The target is the flagellar protein FliS from Alphaproteobacteria.

Target sequence: MSKLNQYKKSEISQKKEAAEPHEIIHELLSQLNKNLSDAIKNIDKGKIDDAKEKARKAESIAYALQNCLNMRDGGEIAENLNYLYRHIRFAAKNLLEKEKTELLTSAHFVSNEILEGWKGMNSSVA

Starting binder sequence: MKKYKGYTEEELEEIVKISKELKKEAKEEGYDEVFEKIYELDIDISELIVIAILYDLEKSPDFKKFFK

Predicted structure:
Amino acid sequence: MSKLNQYKKSEISQKKEAAEPHEIIHELLSQLNKNLSDAIKNIDKGKIDDAKEKARKAESIAYALQNCLNMRDGGEIAENLNYLYRHIRFAAKNLLEKEKTELLTSAHFVSNEILEGWKGMNSSVA
Amino acid sequence: MKKYKGYTEEELEEIVKISKELKKEAKEEGYDEVFEKIYELDIDISELIVIAILYDLEKSPDFKKFFK
């Protein structure tokens, strides 16, 4: 078990006492959106290594969100979300591996739309 | 109509049909292979496809249940 896994387990245990599953997904989406935004800002400042750090985190978060999907019963919605998360991961990997930045803006846009949709479902008190 | 870069519902519905075929291809050949082909062809098409998928996703008000 890596030290990172031990750290994340400890943080998750403390926060999970108060968090609903909806709040866990909301936090992952918020962190995804922020890391993509920060990657773009760092690219704009010419700080490519800092941008890669943010893109690496974003790629990991999008992978975690994919693993949260109910692909067995989720139908077209789960497949659509999977495609969108994979697009985000592809954009991040293009920066990490090829220093290509062209897809980061659409990846950030996608992450924001998913986050806002997730927030809208919660706020409707259904 | 939702503000998806000025596309009409008719235009987005057409791209949604294409996206269904692309998702099938990606499952069979690999997502990164399909994304690379689209990216090399035209980056604007990559962006249009994800916009259409977002449009299609927003028509389903109950996507919360598709997380574990």

All structures and binding effects described here are computed predictions, not measurements.

What happens if the binder's isoleucine 43 changes to asparagine and isoleucine 53 to phenylalanine? The first touches target Glu102 and Leu103, the second target Asn80, Tyr83 and Leu84. The pair is predicted to weaken binding greatly and is dropped. No reliable complex emerges, so contacts cannot explain the loss.

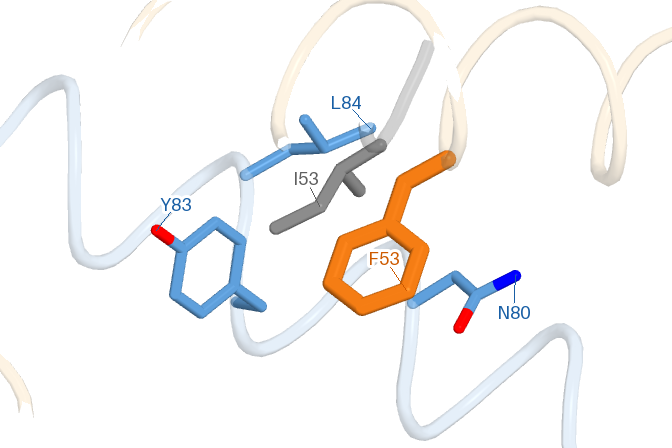
Isoleucine 53 to phenylalanine, with the old side chain gray, the new one orange, and target Asn80, Tyr83 and Leu84 blue. In every panel, a dashed line is a polar contact in that particular model; a bond that most other predictions lack is treated as absent in the text.

What about lysine 5 to arginine, at a binder loop position with no lasting target contact? Predicted binding is essentially unchanged, and the starting sequence remains the working design. Arginine only grazes target Phe109, probably too lightly to matter.

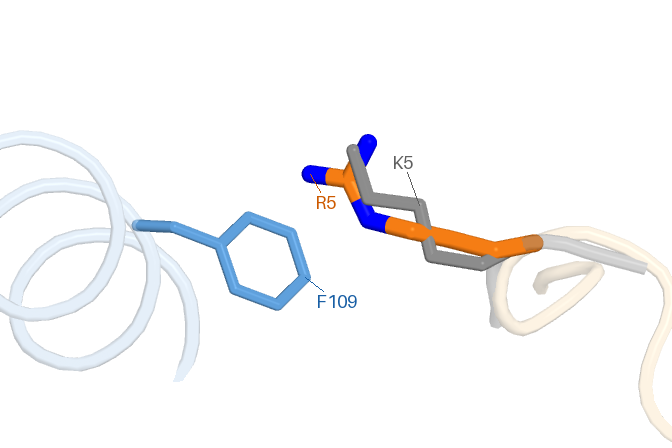
Lysine 5 to arginine, beside target Phe109.

How does the binder respond to glutamate 40 to serine, isoleucine 45 to lysine and glutamate 58 to phenylalanine? Only Glu58 meets the target, near its Glu113. This step is predicted to strengthen binding, and all three changes enter the working design. Phe58 lies against target Glu113 and Gly117, while binder Tyr39 shifts its hydrogen bond from target Glu102 to His87. Removing repulsion between two negative charges plausibly helps, though no change is tested alone.

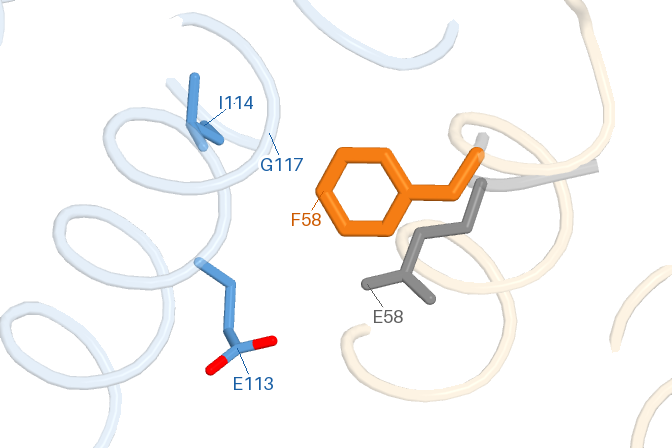
Glutamate 58 to phenylalanine, with target Glu113, Ile114 and Gly117.

What follows from serine 46 to glycine and valine 50 to leucine, in the binder's third helix? Ser46 has no regular partner, while Val50 touches target Leu84, His87 and Val110. The design is predicted to bind more tightly, and both changes are kept. Gly46 also lacks a partner, and Leu50 trades target Leu84 for Tyr83. The longer side chain may fill this space better, but glycine could contribute too.

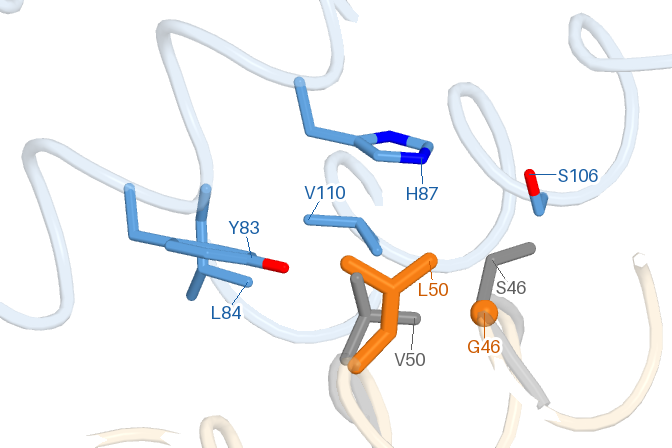
Valine 50 to leucine and serine 46 to glycine, with target Tyr83, His87, Ser106 and Val110.

What if the binder takes tyrosine 31 to threonine, leucine 57 to valine and phenylalanine 67 to tyrosine? Tyr31 hydrogen-bonds to target Asn82 and touches Tyr83 and Arg86; Leu57 meets target Ile77, Asn80 and Leu81; Phe67 meets target Trp118. The predicted effect is strongly negative, and nothing is kept. Tyr67 gains contacts, including a hydrogen bond to target Tyr85, but Thr31 retains only target Arg86 and Val57 loses target Ile77. Shrinking two side chains may outweigh those gains.

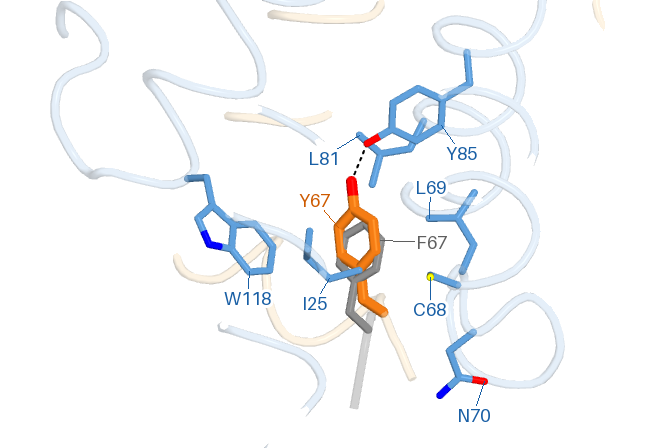
Phenylalanine 67 to tyrosine, with target Ile25, Leu81, Tyr85 and Trp118.

What does isoleucine 38 to leucine do, where the binder's second helix just brushes target Tyr83? It is expected to enhance affinity and joins the working design. Leu38's contact stays marginal, but binder Leu22 now reaches target Tyr83, and binder Lys23 replaces Lys20 in a salt bridge with target Glu76. The benefit may be indirect, through how the binder's helices settle together.

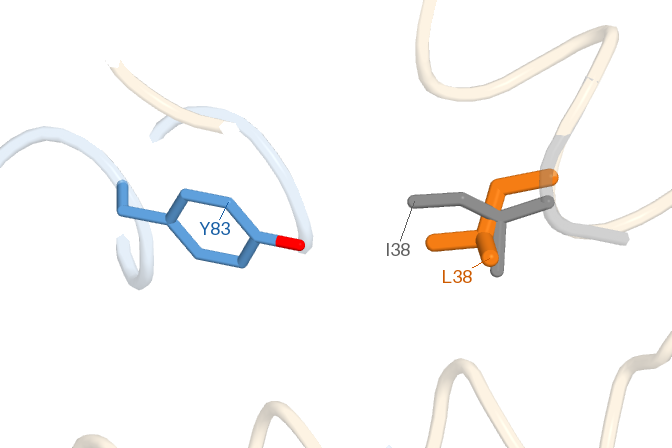
Isoleucine 38 to leucine, near target Tyr83.

How do phenylalanine 35 to threonine, leucine 57 to phenylalanine and phenylalanine 66 to leucine fare? Binder Phe35 sits among target Tyr83, Arg86, His87 and Phe90; Leu57 touches target Ile77 and Leu81; Phe66 covers target Gly74, Ile77 and Ala78. The step is predicted to destabilize the complex greatly and is discarded. Phe57 keeps its partners and Leu66 most of its own, but Thr35 reaches only target Phe90, making the lost ring at 35 a likely cause.

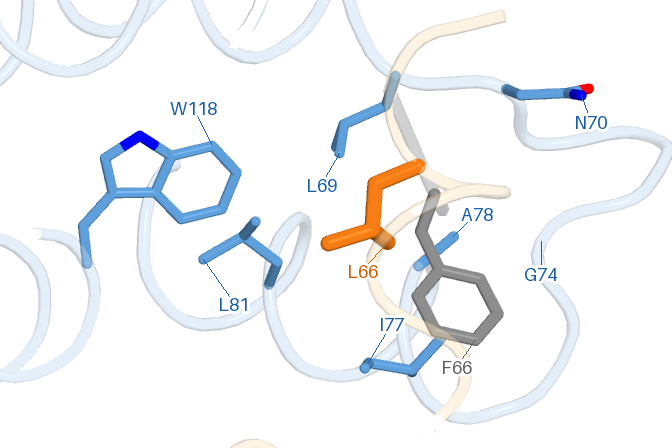
Phenylalanine 66 to leucine, with target Asn70, Gly74, Ile77 and Ala78.

What comes of glutamate 47 to aspartate, isoleucine 51 to arginine and leucine 57 to methionine? These binder residues touch target Ser106, Phe109, and Ile77 with Leu81, respectively. The variant is predicted to bind more weakly, so the working design stands. Asp47 hardly reaches its partner, Arg51 keeps its own, and Met57 leaves target Ile77 while gaining Asn80 and Leu84. A poorer fit along the helix is plausible, with no single change clearly responsible.

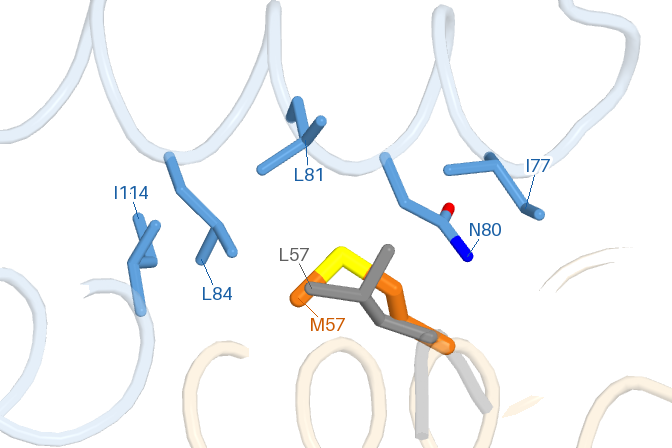
Leucine 57 to methionine, with target Ile77, Asn80, Leu81 and Leu84.

What if the binder's glutamate 47, leucine 50 and phenylalanine 67 all change to isoleucine? Glu47 touches target Ser106; Leu50 target Tyr83, His87 and Val110; Phe67 now target Ile25, Cys68, Leu81 and Trp118. Predicted affinity holds about level, and the changes are not adopted. Ile47 skims its partner, Ile50 swaps target Val110 for Leu84, and Ile67 retains target Ile25 and Trp118. Another hydrophobic side chain seems adequate at 50 and 67.

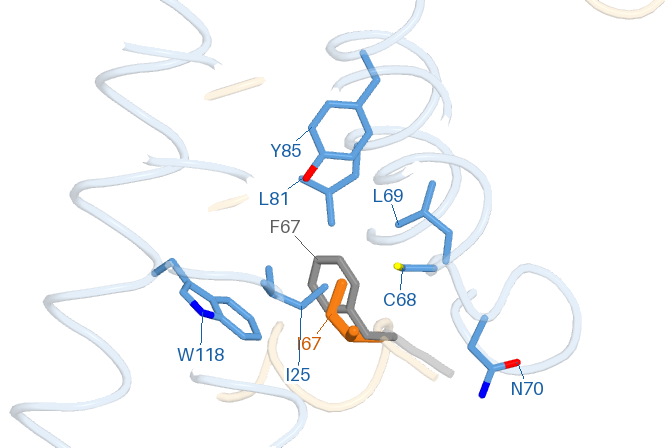
Phenylalanine 67 to isoleucine, with target Ile25, Cys68, Leu81 and Trp118.

And leucine 22 to alanine, leucine 50 to isoleucine and isoleucine 53 to leucine? All three binder residues count target Tyr83 among their contacts. The combination is expected to reduce affinity and is set aside. Ala22 still meets that ring, Ile50 leaves it, and Leu53 loses target Leu84. Since Ile50 was tolerated in the previous step, suspicion leans toward the other two changes.

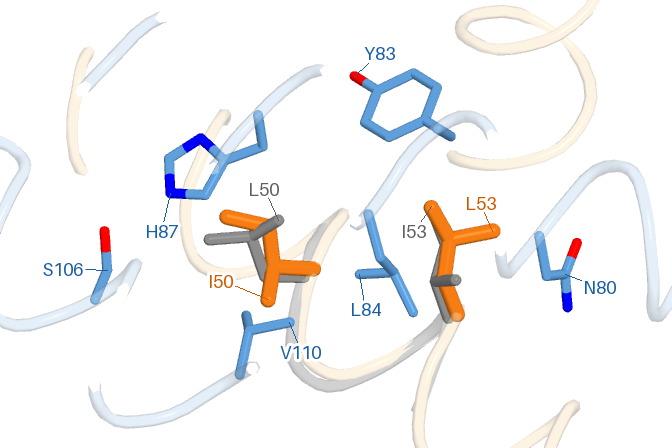
Leucine 50 to isoleucine and isoleucine 53 to leucine, with target Asn80, Tyr83, Leu84 and His87.

What is the effect of tyrosine 39 to glutamate? This binder tyrosine hydrogen-bonds to target His87 and rests against Phe90 and Leu103. The change is predicted to weaken binding, so tyrosine stays. Glu39 hydrogen-bonds to target Asn94, but loses His87 and Phe90 and sits near the target's negative Glu102. Lost ring contacts and charge repulsion probably both count.

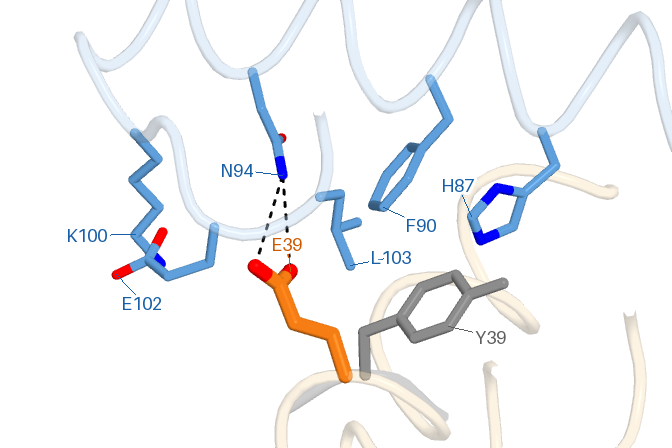
Tyrosine 39 to glutamate, with target His87, Phe90, Asn94 and Glu102.

Where do phenylalanine 35 to isoleucine, isoleucine 53 to phenylalanine and phenylalanine 58 to serine lead? Binder Phe35 and Ile53 contact the target helix around Tyr83, and Phe58 touches target Glu113 and Gly117. The predicted effect is strongly negative, and the step is rejected. The binder's placement is too uncertain to read contacts. Both variants carrying Phe53 end this way, hinting that a ring is too bulky there.

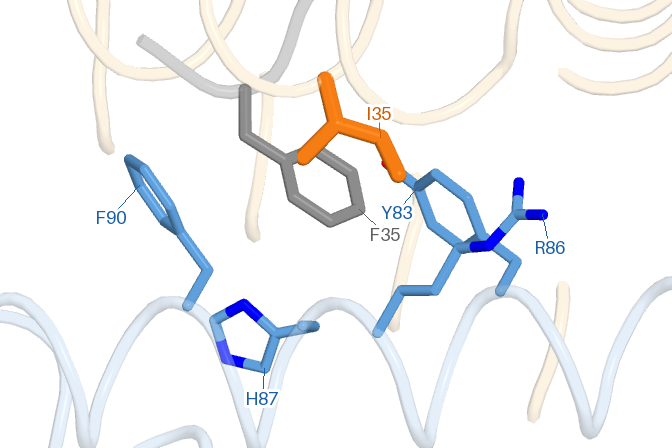
Phenylalanine 35 to isoleucine, with target Tyr83, Arg86, His87 and Phe90.

What does phenylalanine 35 to valine do alone, replacing the binder ring that spans target Tyr83, Arg86, His87 and Phe90? It is expected to reduce affinity sharply and is not kept. Valine touches target Tyr83 and Phe90 but misses Arg86 and His87. This isolates position 35 and suggests that a small branched side chain cannot cover this largely aromatic patch.

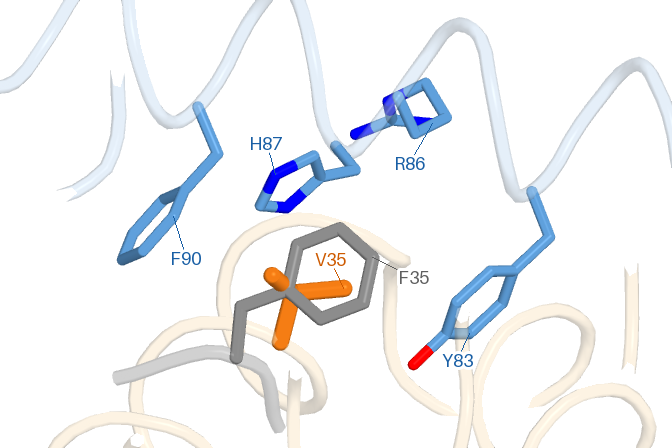
Phenylalanine 35 to valine, with target Tyr83, Arg86, His87 and Phe90.

How about leucine 54 to glutamine with lysine 64 to arginine? Binder Leu54 contacts target Leu84, Phe109 and Glu113, and Lys64 contacts target Met121. The design is predicted to bind far more weakly, and both changes are dropped. Arg64 adds hydrogen bonds to target Asn122 and the Met121 backbone, while Gln54 and binder Ile51 lose target Phe109. Placing a polar amide among hydrophobic residues probably costs more than the new bonds return.

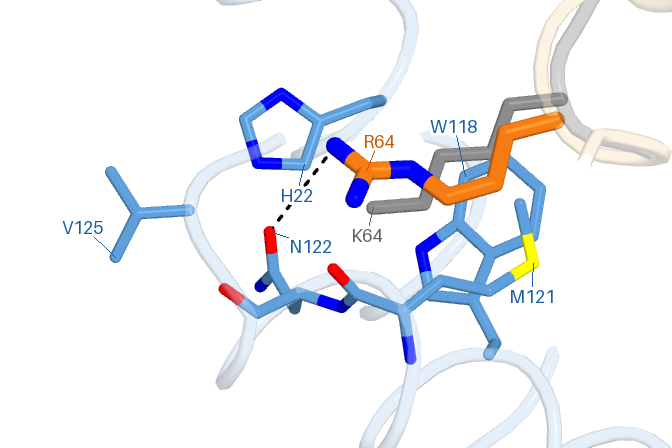
Lysine 64 to arginine, with target His22, Trp118, Met121 and Asn122.

What happens with lysine 5 to histidine and aspartate 56 to glutamate? Binder Lys5 now touches target Phe109 and forms a salt bridge with Glu113; Asp56 hydrogen-bonds to target Asn80 near Glu76. The predicted effect is neutral, leaving the working design as it is. His5 hydrogen-bonds to target Glu113, and Glu56 keeps both its bond and its like-charged neighbor, so the chemistry seems little altered.

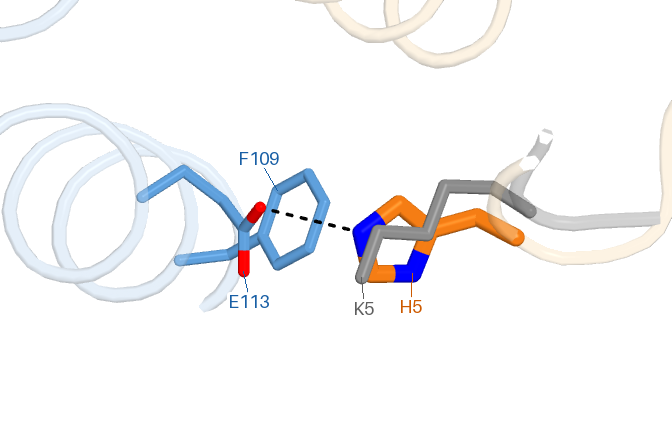
Lysine 5 to histidine, with target Phe109 and Glu113.

What results from phenylalanine 58 to alanine and phenylalanine 67 to valine? The first binder ring touches target Glu113 and Gly117, the second target Ile25, Cys68, Leu81 and Trp118. Binding is predicted to stay about the same, and neither change is adopted. Ala58 loses contact, while Val67 holds target Ile25 and Trp118. This suggests that any earlier benefit at 58 came more from removing glutamate than from adding a ring.

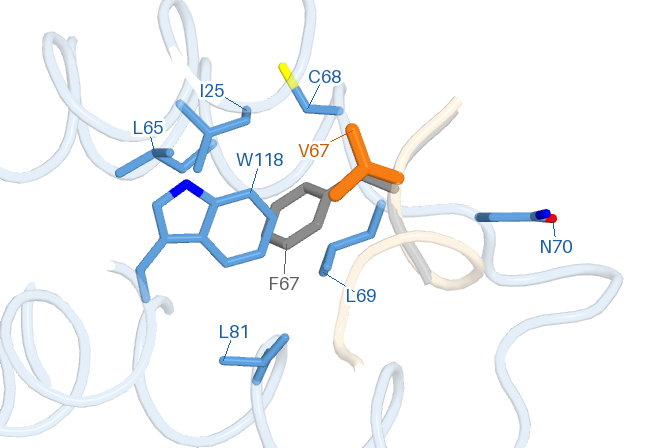
Phenylalanine 67 to valine, with target Ile25, Cys68, Leu81 and Trp118.

How does lysine 5 to arginine combine with leucine 50 to tyrosine? Binder Lys5 meets target Phe109 and Glu113, and Leu50 meets target Tyr83, His87 and Val110. The pair is predicted to destabilize the complex and is left out. Arg5 keeps its partners, but Tyr50 leaves target Tyr83 for Ser106 and Phe109, which lose their contacts with binder Glu47 and Ile51. Arginine was neutral earlier, so crowding by tyrosine is the likelier cause.

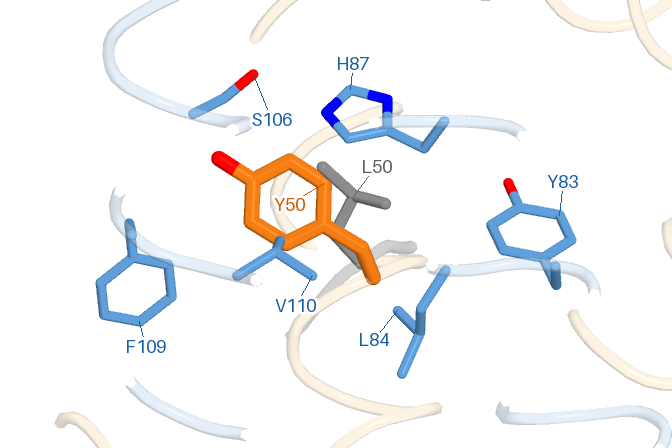
Leucine 50 to tyrosine, with target Tyr83, His87, Ser106 and Phe109.

The best design overall carries isoleucine 38 to leucine, glutamate 40 to serine, isoleucine 45 to lysine, serine 46 to glycine, valine 50 to leucine and glutamate 58 to phenylalanine. It is predicted to bind far more tightly than the start, with a confidently modelled interface.

Final binder sequence: MKKYKGYTEEELEEIVKISKELKKEAKEEGYDEVFEKLYSLDIDKGELILIAILYDLFKSPDFKKFFK

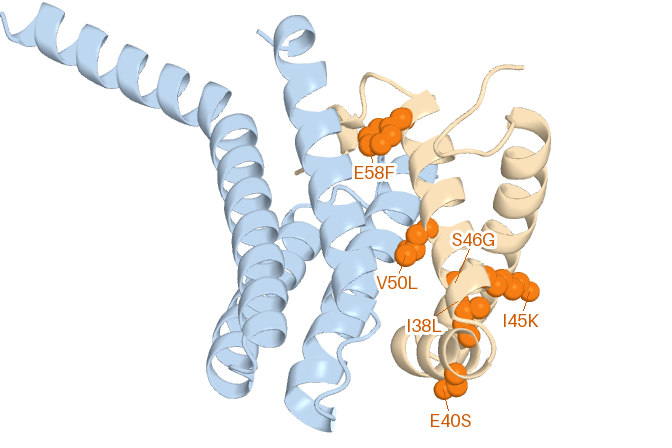
The final complex, with the target pale blue, the binder pale orange and the changed side chains as orange spheres.

Against this target, the predictions favor broad hydrophobic cover of the helix from Ile77 to Phe90. On the binder, the clearest needs are a large ring at 35 and tyrosine rather than glutamate at 39, both meeting target His87. Combined changes suggest medium aliphatic side chains at 50, 53, 54 and 57, and leucine is preferred to isoleucine at 38. Binder position 67 appears to accept smaller hydrophobic residues that still reach target Ile25 and Trp118.

The predictions argue against negative charge near target Glu102 and probably Glu113, and, less directly, against rings at binder positions 50 and 53 or a polar residue at 54. Extra hydrogen bonds from the binder's tail are not predicted to rescue designs that disturb these central contacts.